# A nanobody against a DUF934 domain-containing protein

The target was a DUF934 domain-containing protein from a Candidatus Competibacteraceae bacterium.

Target sequence: MRRIIKSRQLFDDNTHHLGLDDPLPLSPCTVPLARWLDEREQLCKHPTPVGVRLSASDDVKPLLPDLSALTLIALEFERFTDGRSYTQARLLRERYDYTGELRAVGAVLRDQLQFMERCGMDAFELSAHQDAADALKAFEQINIFFQPATAAPAALTRLRQRRSAAHI

Starting nanobody, numbered sequentially along the chain: DVQLQASGGGSVQAGGSLRLSCVASQNLSSFELLGWYRQVPGSQRERVALILSGRPYYAGSVEGRFTISRDNAKNSIYLQMNNLKPEDSAVYYCRASRGGEYWGQGTQVTVSS

Modelled complex:
């Protein structure tokens, strides 16, 4: 059981990230893309949800026929700077309209959560030695910290003008 | 329809090598997943090796000894099997998938001690 961030809330999570040959549990799990493609029919019929785990090198296109049946796609980060997993997230959300959970796993750092969320990820398994509760607080407070430090009347006026234009 | 023709099986002493081939009737680039499976009589068919987008995956029992590869020009999938053991004896089947799945007819591998 691990604590994760999902939709900006803390969750106790027991999802098992399986390898190619690990037996399927009666609890939530993910399998590698190659295993999903190999066992698609059986995995779709499994009594508990089976998600797909993408490595950074995986193409999302083979998953397209399955997107409506999938409730969890996990994006495995080899390094937090790996742009391929961010591209996977954007394609799934923006081009292919995936609406299920999109979870970042592996090398996931608290400083990257806001950008990962902007790319379409909505759940986060932080890498070792990071507390999910502390990361969630920092994640929410980053927006406040980047507000203009000079809350002078002129700066506030420009922000209000921009917000009024966005409503049009 | 897709047809797969497996070949290259035979008898070999333990420690020996064999190379299996599987020729597809259609362009290999049209398939998402390619692989080799094996079956001993009375047992379920088991996964041996997969290749997805050029990346190989192996069962733990064969890793380091077997190598899956493909040759798009020959529409062929290969399984190089080194350091063969008696427990590798089985009928080996190639597989290709593209929405549906397609299987070769199998080729027998027999490893004697």
């Amino acid at each position: 059981m691990r604590r994760i961030i999902k939709s900006r809330q803390l969750f106790d999570d027991n999802t098992h990230h399986l390898g190619l040959d690990d037996p399927l549990p009666l609890s939530p799990c993910t399998v590698p893309l190659a295993r999903w493609l190999d066992e698609r029919e059986q995995l779709c019929k499994h009594p508990t949800p089976v998600g797909v785990r993408l490595s950074a090198s995986d193409d999302v296109k083979p998953l397209l026929p399955d997107l409506s049946a999938l409730t969890l796609i996990a994006l495995e980060f080899e390094r937090f700077t790996d742009g391929r997993s961010y591209t996977q997230a954007r394609l799934l959300r923006e081009r292919y309209d995936y609406t299920g959970e999109l979870r970042a796993v592996g090398a996931v750092l608290r400083d990257q959560l806001q950008f990962m969320e902007r790319c379409g990820m909505d759940a986060f398994e932080l890498s070792a030695h990071q507390d999910a509760a502390d990361a969630l607080k920092a994640f929410e407070q980053i927006n406040i910290f980047f507000q203009p430090a000079t809350a002078a009347p002129a700066a506030l006026t420009r922000l209000r003008q921009r917000r009024s234009a966005a409503h049009i | 329809d897709v047809q797969l023709q497996a070949s290259g099986g035979g008898s070999v002493q333990a420690g020996g090598s064999l190379r299996l081939s599987c020729v597809a009737s259609q362009n290999l680039s049209s398939f998402e997943l390619l692989g080799w499976y094996r079956q001993v009589p009375g047992s379920q068919r088991e996964r041996v090796a997969l290749i997805l987008s050029g990346r190989p995956y192996y069962a733990g029992s064969v890793e380091g000894r077997f190598t899956i590869s493909r040759d798009n020009a020959k529409n062929s999938i290969y399984l190089q099997m080194n350091n063969l053991k008696p427990e590798d004896s089985a009928v080996y089947y190639c597989r290709a998938s593209r929405g549906g799945e397609y299987w070769g007819q199998g080729t027998q591998v027999t490893v004697s001690s």

All structures and outcomes here are unverified computational predictions, not measurements.

## CDR1, CDR2 and the target's D38 helix

The modeled complex suggested that the binder edits E32N, L33K, L50T and A59G together greatly loosened binding relative to the starting nanobody, which remained the baseline. Binder L33 had rested against target L37 and D38, and binder L50 against A34 and D38, all on one helix. E32 and A59 had only grazed the target. The new design could not be placed reliably. Trading the leucines for charged and polar side chains may have spoiled a nonpolar contact, but no edit was isolated.

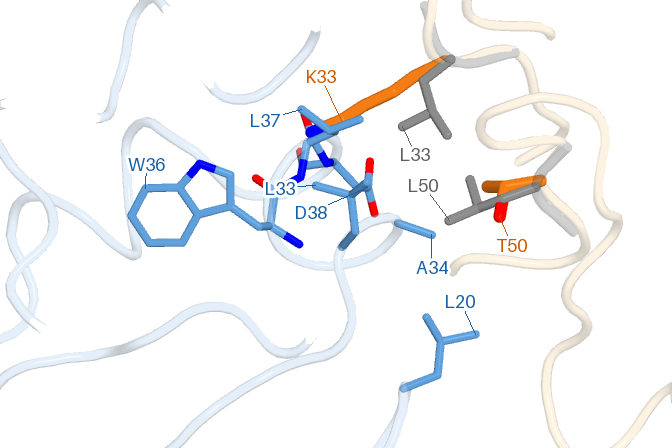
L33K and L50T overlaid on the earlier pose near target A34, L37 and D38, with old side chains gray, new ones orange and target residues blue. Each close-up shows one of several predicted models, with close polar atoms joined by dashes; the text follows the consensus of the predictions, so the two can differ.

Per the model, G54S probably raised affinity, and it entered the baseline. Neither glycine nor serine at this CDR2 position touched the target steadily, and binder L52 even lost its contact with target L37. Serine may have restrained the loop, but the contacts did not explain the gain.

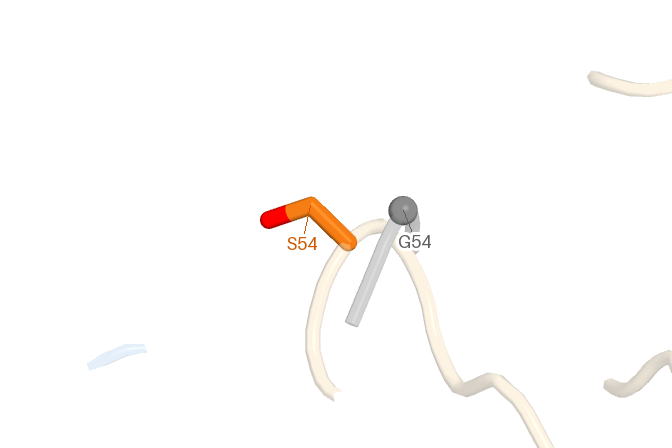
G54S, with no target residue near enough to be drawn.

A design carrying L50T, L52I, R55E and Y58G was predicted to bind far more loosely than the baseline and was dropped. Binder L50 and L52 had covered target L33, A34 and D38 between them, binder R55 had hydrogen-bonded to target S55, and Y58 had brushed L20 and D21. No dependable pose remained. Reshaping the nonpolar contacts and adding an acid near an acidic surface were both plausible causes.

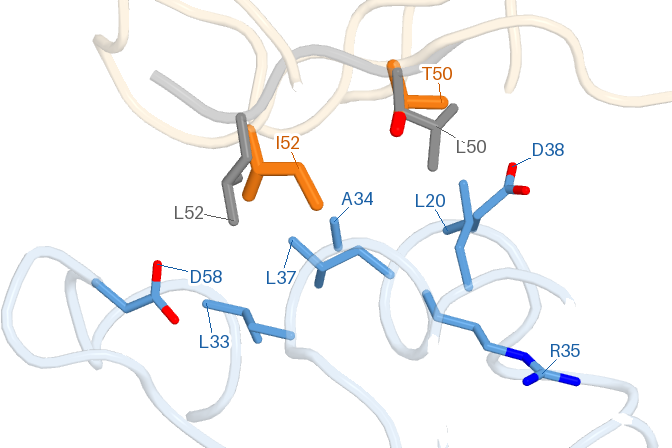
L52I and L50T overlaid on the earlier pose near target L33, A34, L37 and D38.

The combination of Y57R, Y58L and E101Q was computed to be unfavorable for binding and was not kept. The ring of binder Y57 had lain against target L20 and A34, whereas arginine only skimmed these residues and P32. Position 58 stayed marginal, and Q101 in CDR3 just reached target D38. A new salt bridge between binder E32 and target R40 apparently did not make up for the lost aromatic packing.

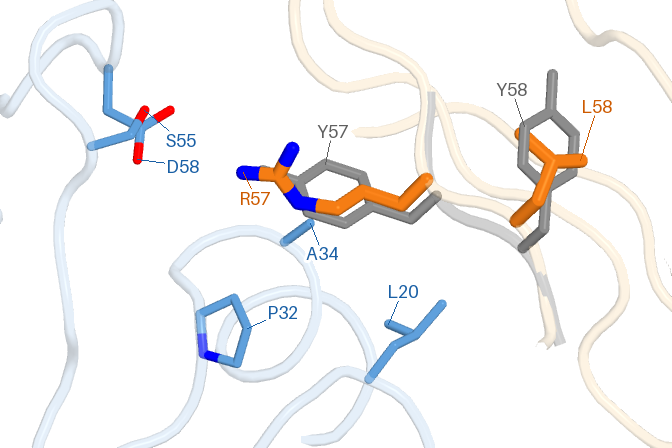
Y57R and Y58L near target L20, P32 and A34.

L33W alone rendered the binder much less sticky in the model, and the baseline stood. In the baseline, this CDR1 leucine fitted against target A34, L37 and D38. With tryptophan, the complex had no trustworthy arrangement. Both side chains are hydrophobic, so the likely problem was a broad, rigid ring where the helix left room for something smaller.

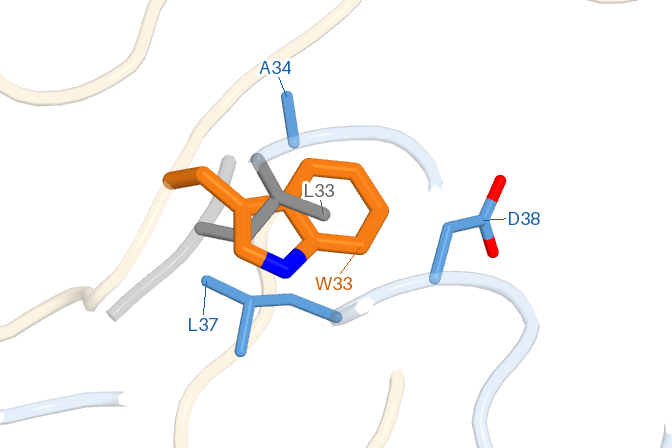
L33W beside target A34, L37 and D38.

Predicted binding after A59K was about the same, and alanine was retained. Both residues made only glancing contact with target L20 and D21. Lysine could in principle pair with D21, but no salt bridge appeared from this position at the edge of CDR2.

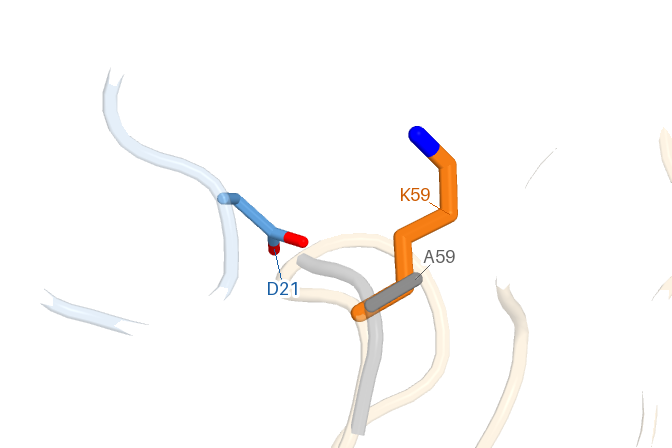
A59K beside target D21.

## CDR3 and the acidic side chain of D38

The modeled complex suggested that L33Y, A59D and R95W together loosened binding severely, so none was adopted. Binder R95, in CDR3, had lain against target D38 and formed a salt bridge with it, while binder L33 met the same stretch of helix. The design had no credible pose. It removed that charge pair, put another ring at position 33 and placed an acid near target D21, any of which could have contributed.

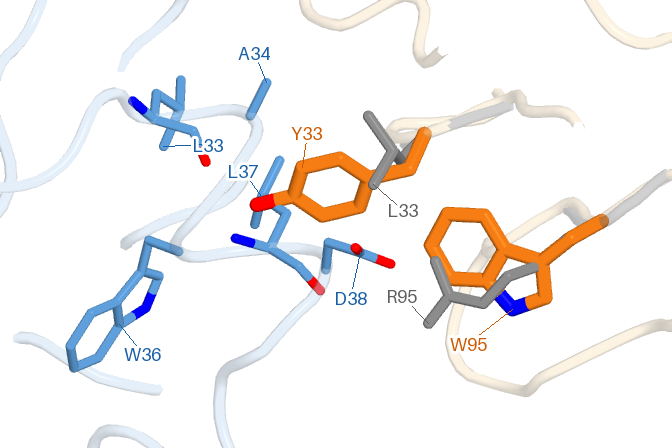
L33Y and R95W overlaid on the earlier pose near target A34, L37 and D38.

Per the model, R95L probably lowered affinity sharply, and arginine stayed. Leucine hardly reached target D38 and could not replace the salt bridge. Binder E101 also ended up close to D38, setting acid against acid. This single edit suggested that R95 both held the target's carboxylate and offset the binder's own nearby negative charge.

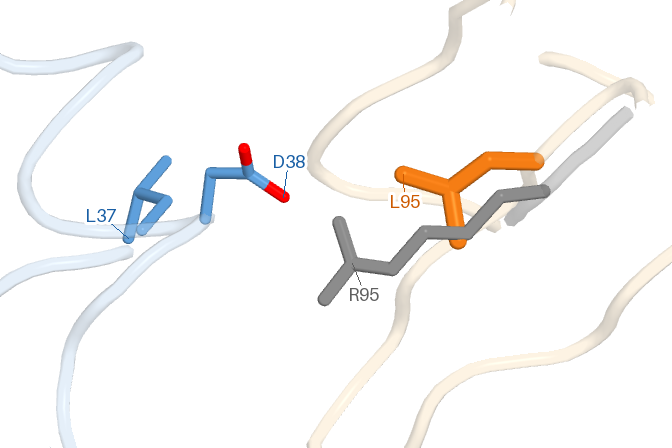
R95L beside target L37 and D38.

## The target's prolines and L37

A design with E32W, L52V and E101D was predicted to bind more tightly and became the baseline. Binder E32 had touched target P62, and tryptophan extended across both P62 and P65. Aromatic faces pair well with proline rings, making this a plausible source of the gain, though it was not isolated. V52 preserved leucine's contacts with target L33 and A34, while position 101 still had no steady partner. Elsewhere, binder Y37 settled against target D38, binder S53 hydrogen-bonded to target D58, and binder L33 lost contact with A34.

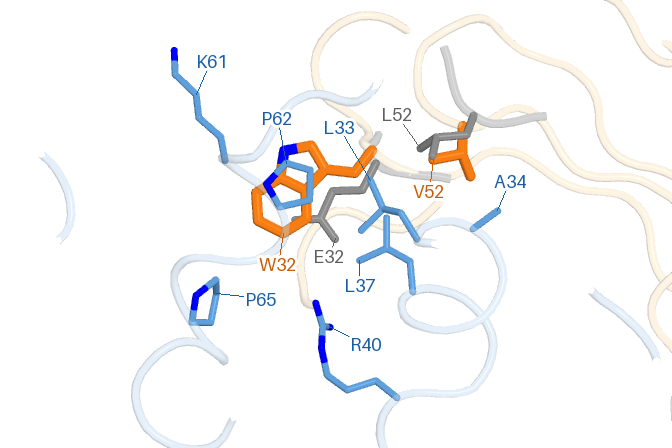
L52V and E32W near target L33, A34, P62 and P65.

The set S53G, P56T, S97L and G99F was computed to be favorable for binding, and all four edits joined the baseline. In CDR3, S97 had lacked a steady contact and G99 had only grazed target R40. Now L97 leaned on target L37 and F99 on P65. This added nonpolar contact probably outweighed the losses in CDR2, where G53 gave up the hydrogen bond to target D58, L50 eased away from A34 and V52 left target L33. Position 56 had no steady contact before or after.

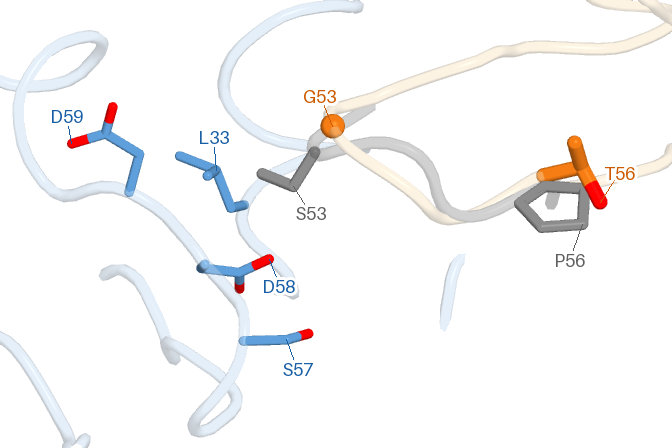
S53G and P56T near target L33, S57, D58 and D59.

Together, L50V, V52I and L97H made the binder far less sticky in the model and were discarded. Binder V52 had sat against target A34 and L97 against L37, while L50 had been only lightly engaged. No reliable complex emerged. The more polar histidine may have suited L37 poorly, or the CDR2 edits may have disturbed the fit around A34.

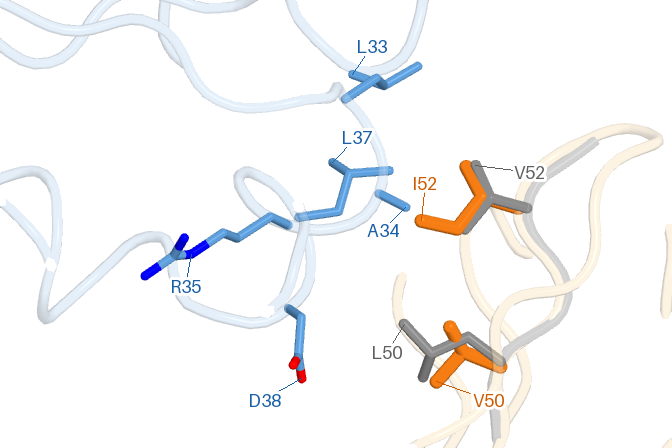
V52I and L50V overlaid on the earlier pose near target L33, A34, L37 and D38.

Predicted binding after L33A was much weaker, so leucine remained. Binder L33 had pressed against target L37 and D38, but alanine scarcely reached L37 and lost D38. Taken with L33W, this suggested a closely sized site, which a methyl group underfilled and a tryptophan overfilled.

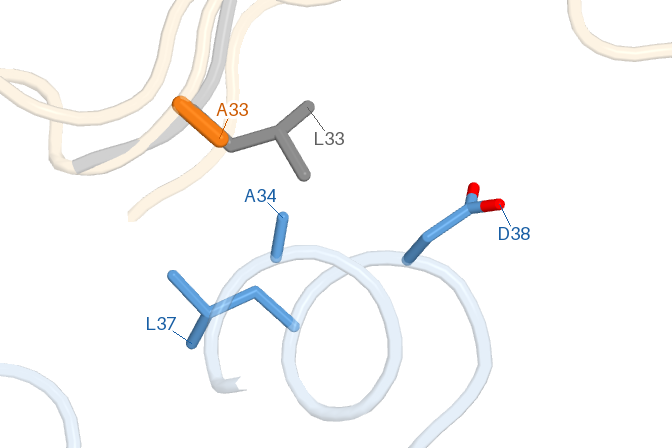
L33A beside target A34, L37 and D38.

The modeled complex suggested that L50E, Y57F, R95S and L97W loosened binding drastically, leaving the baseline unchanged. Binder R95 had held target D38 through both a salt bridge and a hydrogen bond to its backbone, L97 had met L37, and Y57 had covered L20 and A34. The design lacked a convincing pose. Losing arginine while adding an acid near D38 was a likely cause, so little could be learned about Y57F or L97W.

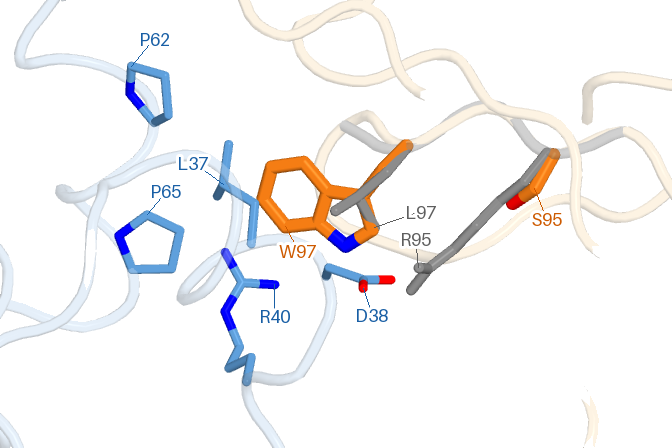
L97W and R95S overlaid on the earlier pose near target L37, D38, R40, P62 and P65.

## The L20 edge and the neighboring helix

Per the model, R55T, Y57L, L97Q and F99Y probably reduced affinity greatly, and they were set aside. Binder T55 lost arginine's faint contact with target S55 and S57, and binder L57 kept L20 but no longer reached A34. Q97 exchanged packing against target L37 for a hydrogen bond to its backbone, while Y99 still lay on P65. The new polar bond was apparently poor compensation for reduced nonpolar contact with the helix.

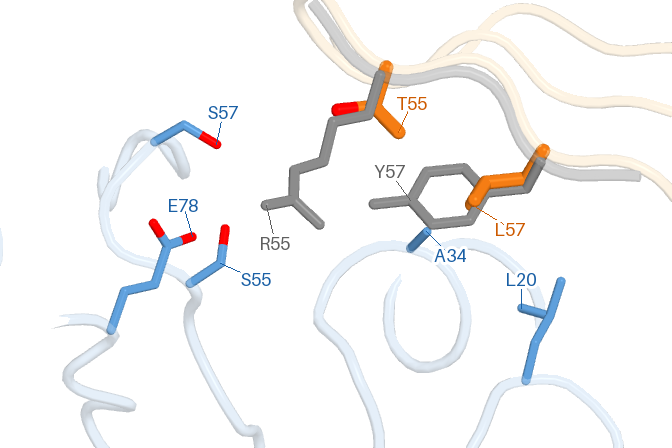
Y57L and R55T near target L20, A34, S55 and S57.

A design combining V52A, R55F, Y57W and F99M was predicted to bind far more loosely and was not carried forward. Binder A52 still met target A34, and M99 still met P65. F55 took up contact with target L20 and A34, where Y57 had been, while W57 lay against L20 and D21. The rings may have competed for one patch, but the contacts did not clearly account for so large a loss.

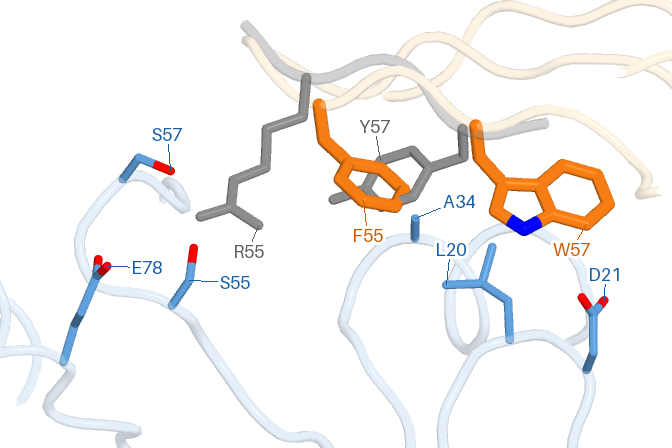
R55F and Y57W near target L20, D21 and A34.

The edits L33Y, V52A and R95K were computed to be strongly unfavorable for binding, and the baseline held. Binder L33, V52 and R95 had together engaged target A34, L37 and D38, and no reliable pose survived their replacement. Lysine keeps the charge but lacks arginine's flat, hydrogen-bonding guanidinium group. Because a ring at position 33 could also explain the result, lysine's own effect remained unknown.

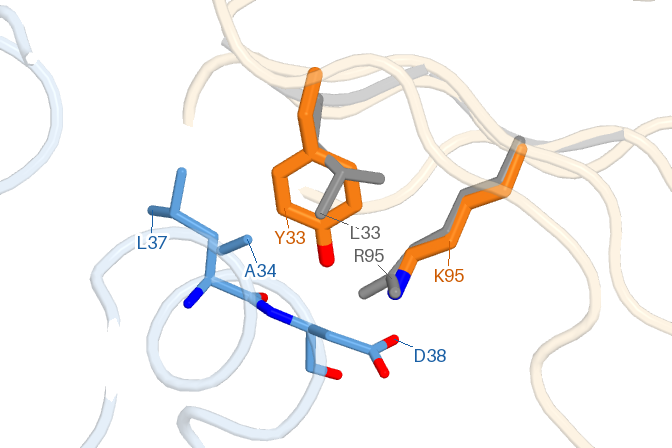
L33Y and R95K overlaid on the earlier pose near target A34, L37 and D38.

## The assembled interface

The best design carried E32W, L52V, S53G, G54S, P56T, S97L, G99F and E101D. It was predicted to bind far better than the starting nanobody, with a confidently modeled interface.

Final sequence: DVQLQASGGGSVQAGGSLRLSCVASQNLSSFWLLGWYRQVPGSQRERVALIVGSRTYYAGSVEGRFTISRDNAKNSIYLQMNNLKPEDSAVYYCRALRFGDYWGQGTQVTVSS

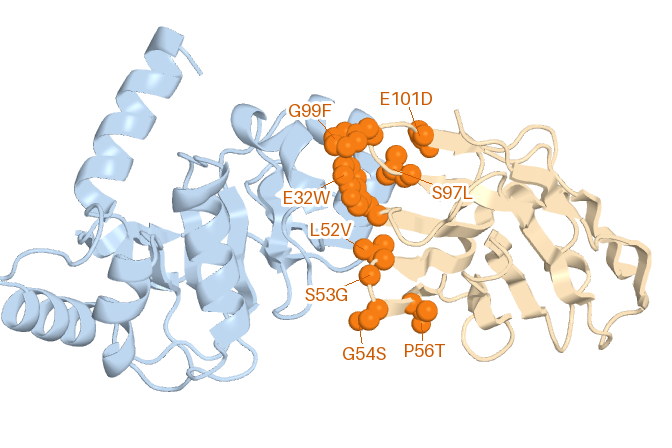
The whole final complex, with the target pale blue, the binder pale orange and side chains that differ from the start as orange spheres.

The predictions favored a binder that met the target's acidic residues with arginines. Binder R95 engaged both the side chain and backbone of D38. In the framework, Y37 hydrogen-bonded to D38, while R47 formed salt bridges with D21, D38 and E39 and a hydrogen bond to the backbone of L20. Neither framework position was varied.

Around this polar center, the model preferred well-fitted nonpolar side chains: leucines at binder positions 33 and 97 against target L37, valine at 52 against A34, tyrosine at 57 across L20 and A34, and aromatics at 32 and 99 over the P62 and P65 patch. Single edits supported L33, R95 and, for reasons that remained unclear, S54. The other preferences were inferred from grouped edits.

The predictions argued most directly against enlarging or shrinking binder L33 and against removing the charge of R95. More tentatively, they disfavored replacing L50 or Y57, putting polar side chains at 97, and adding acids near the target's acidic residues.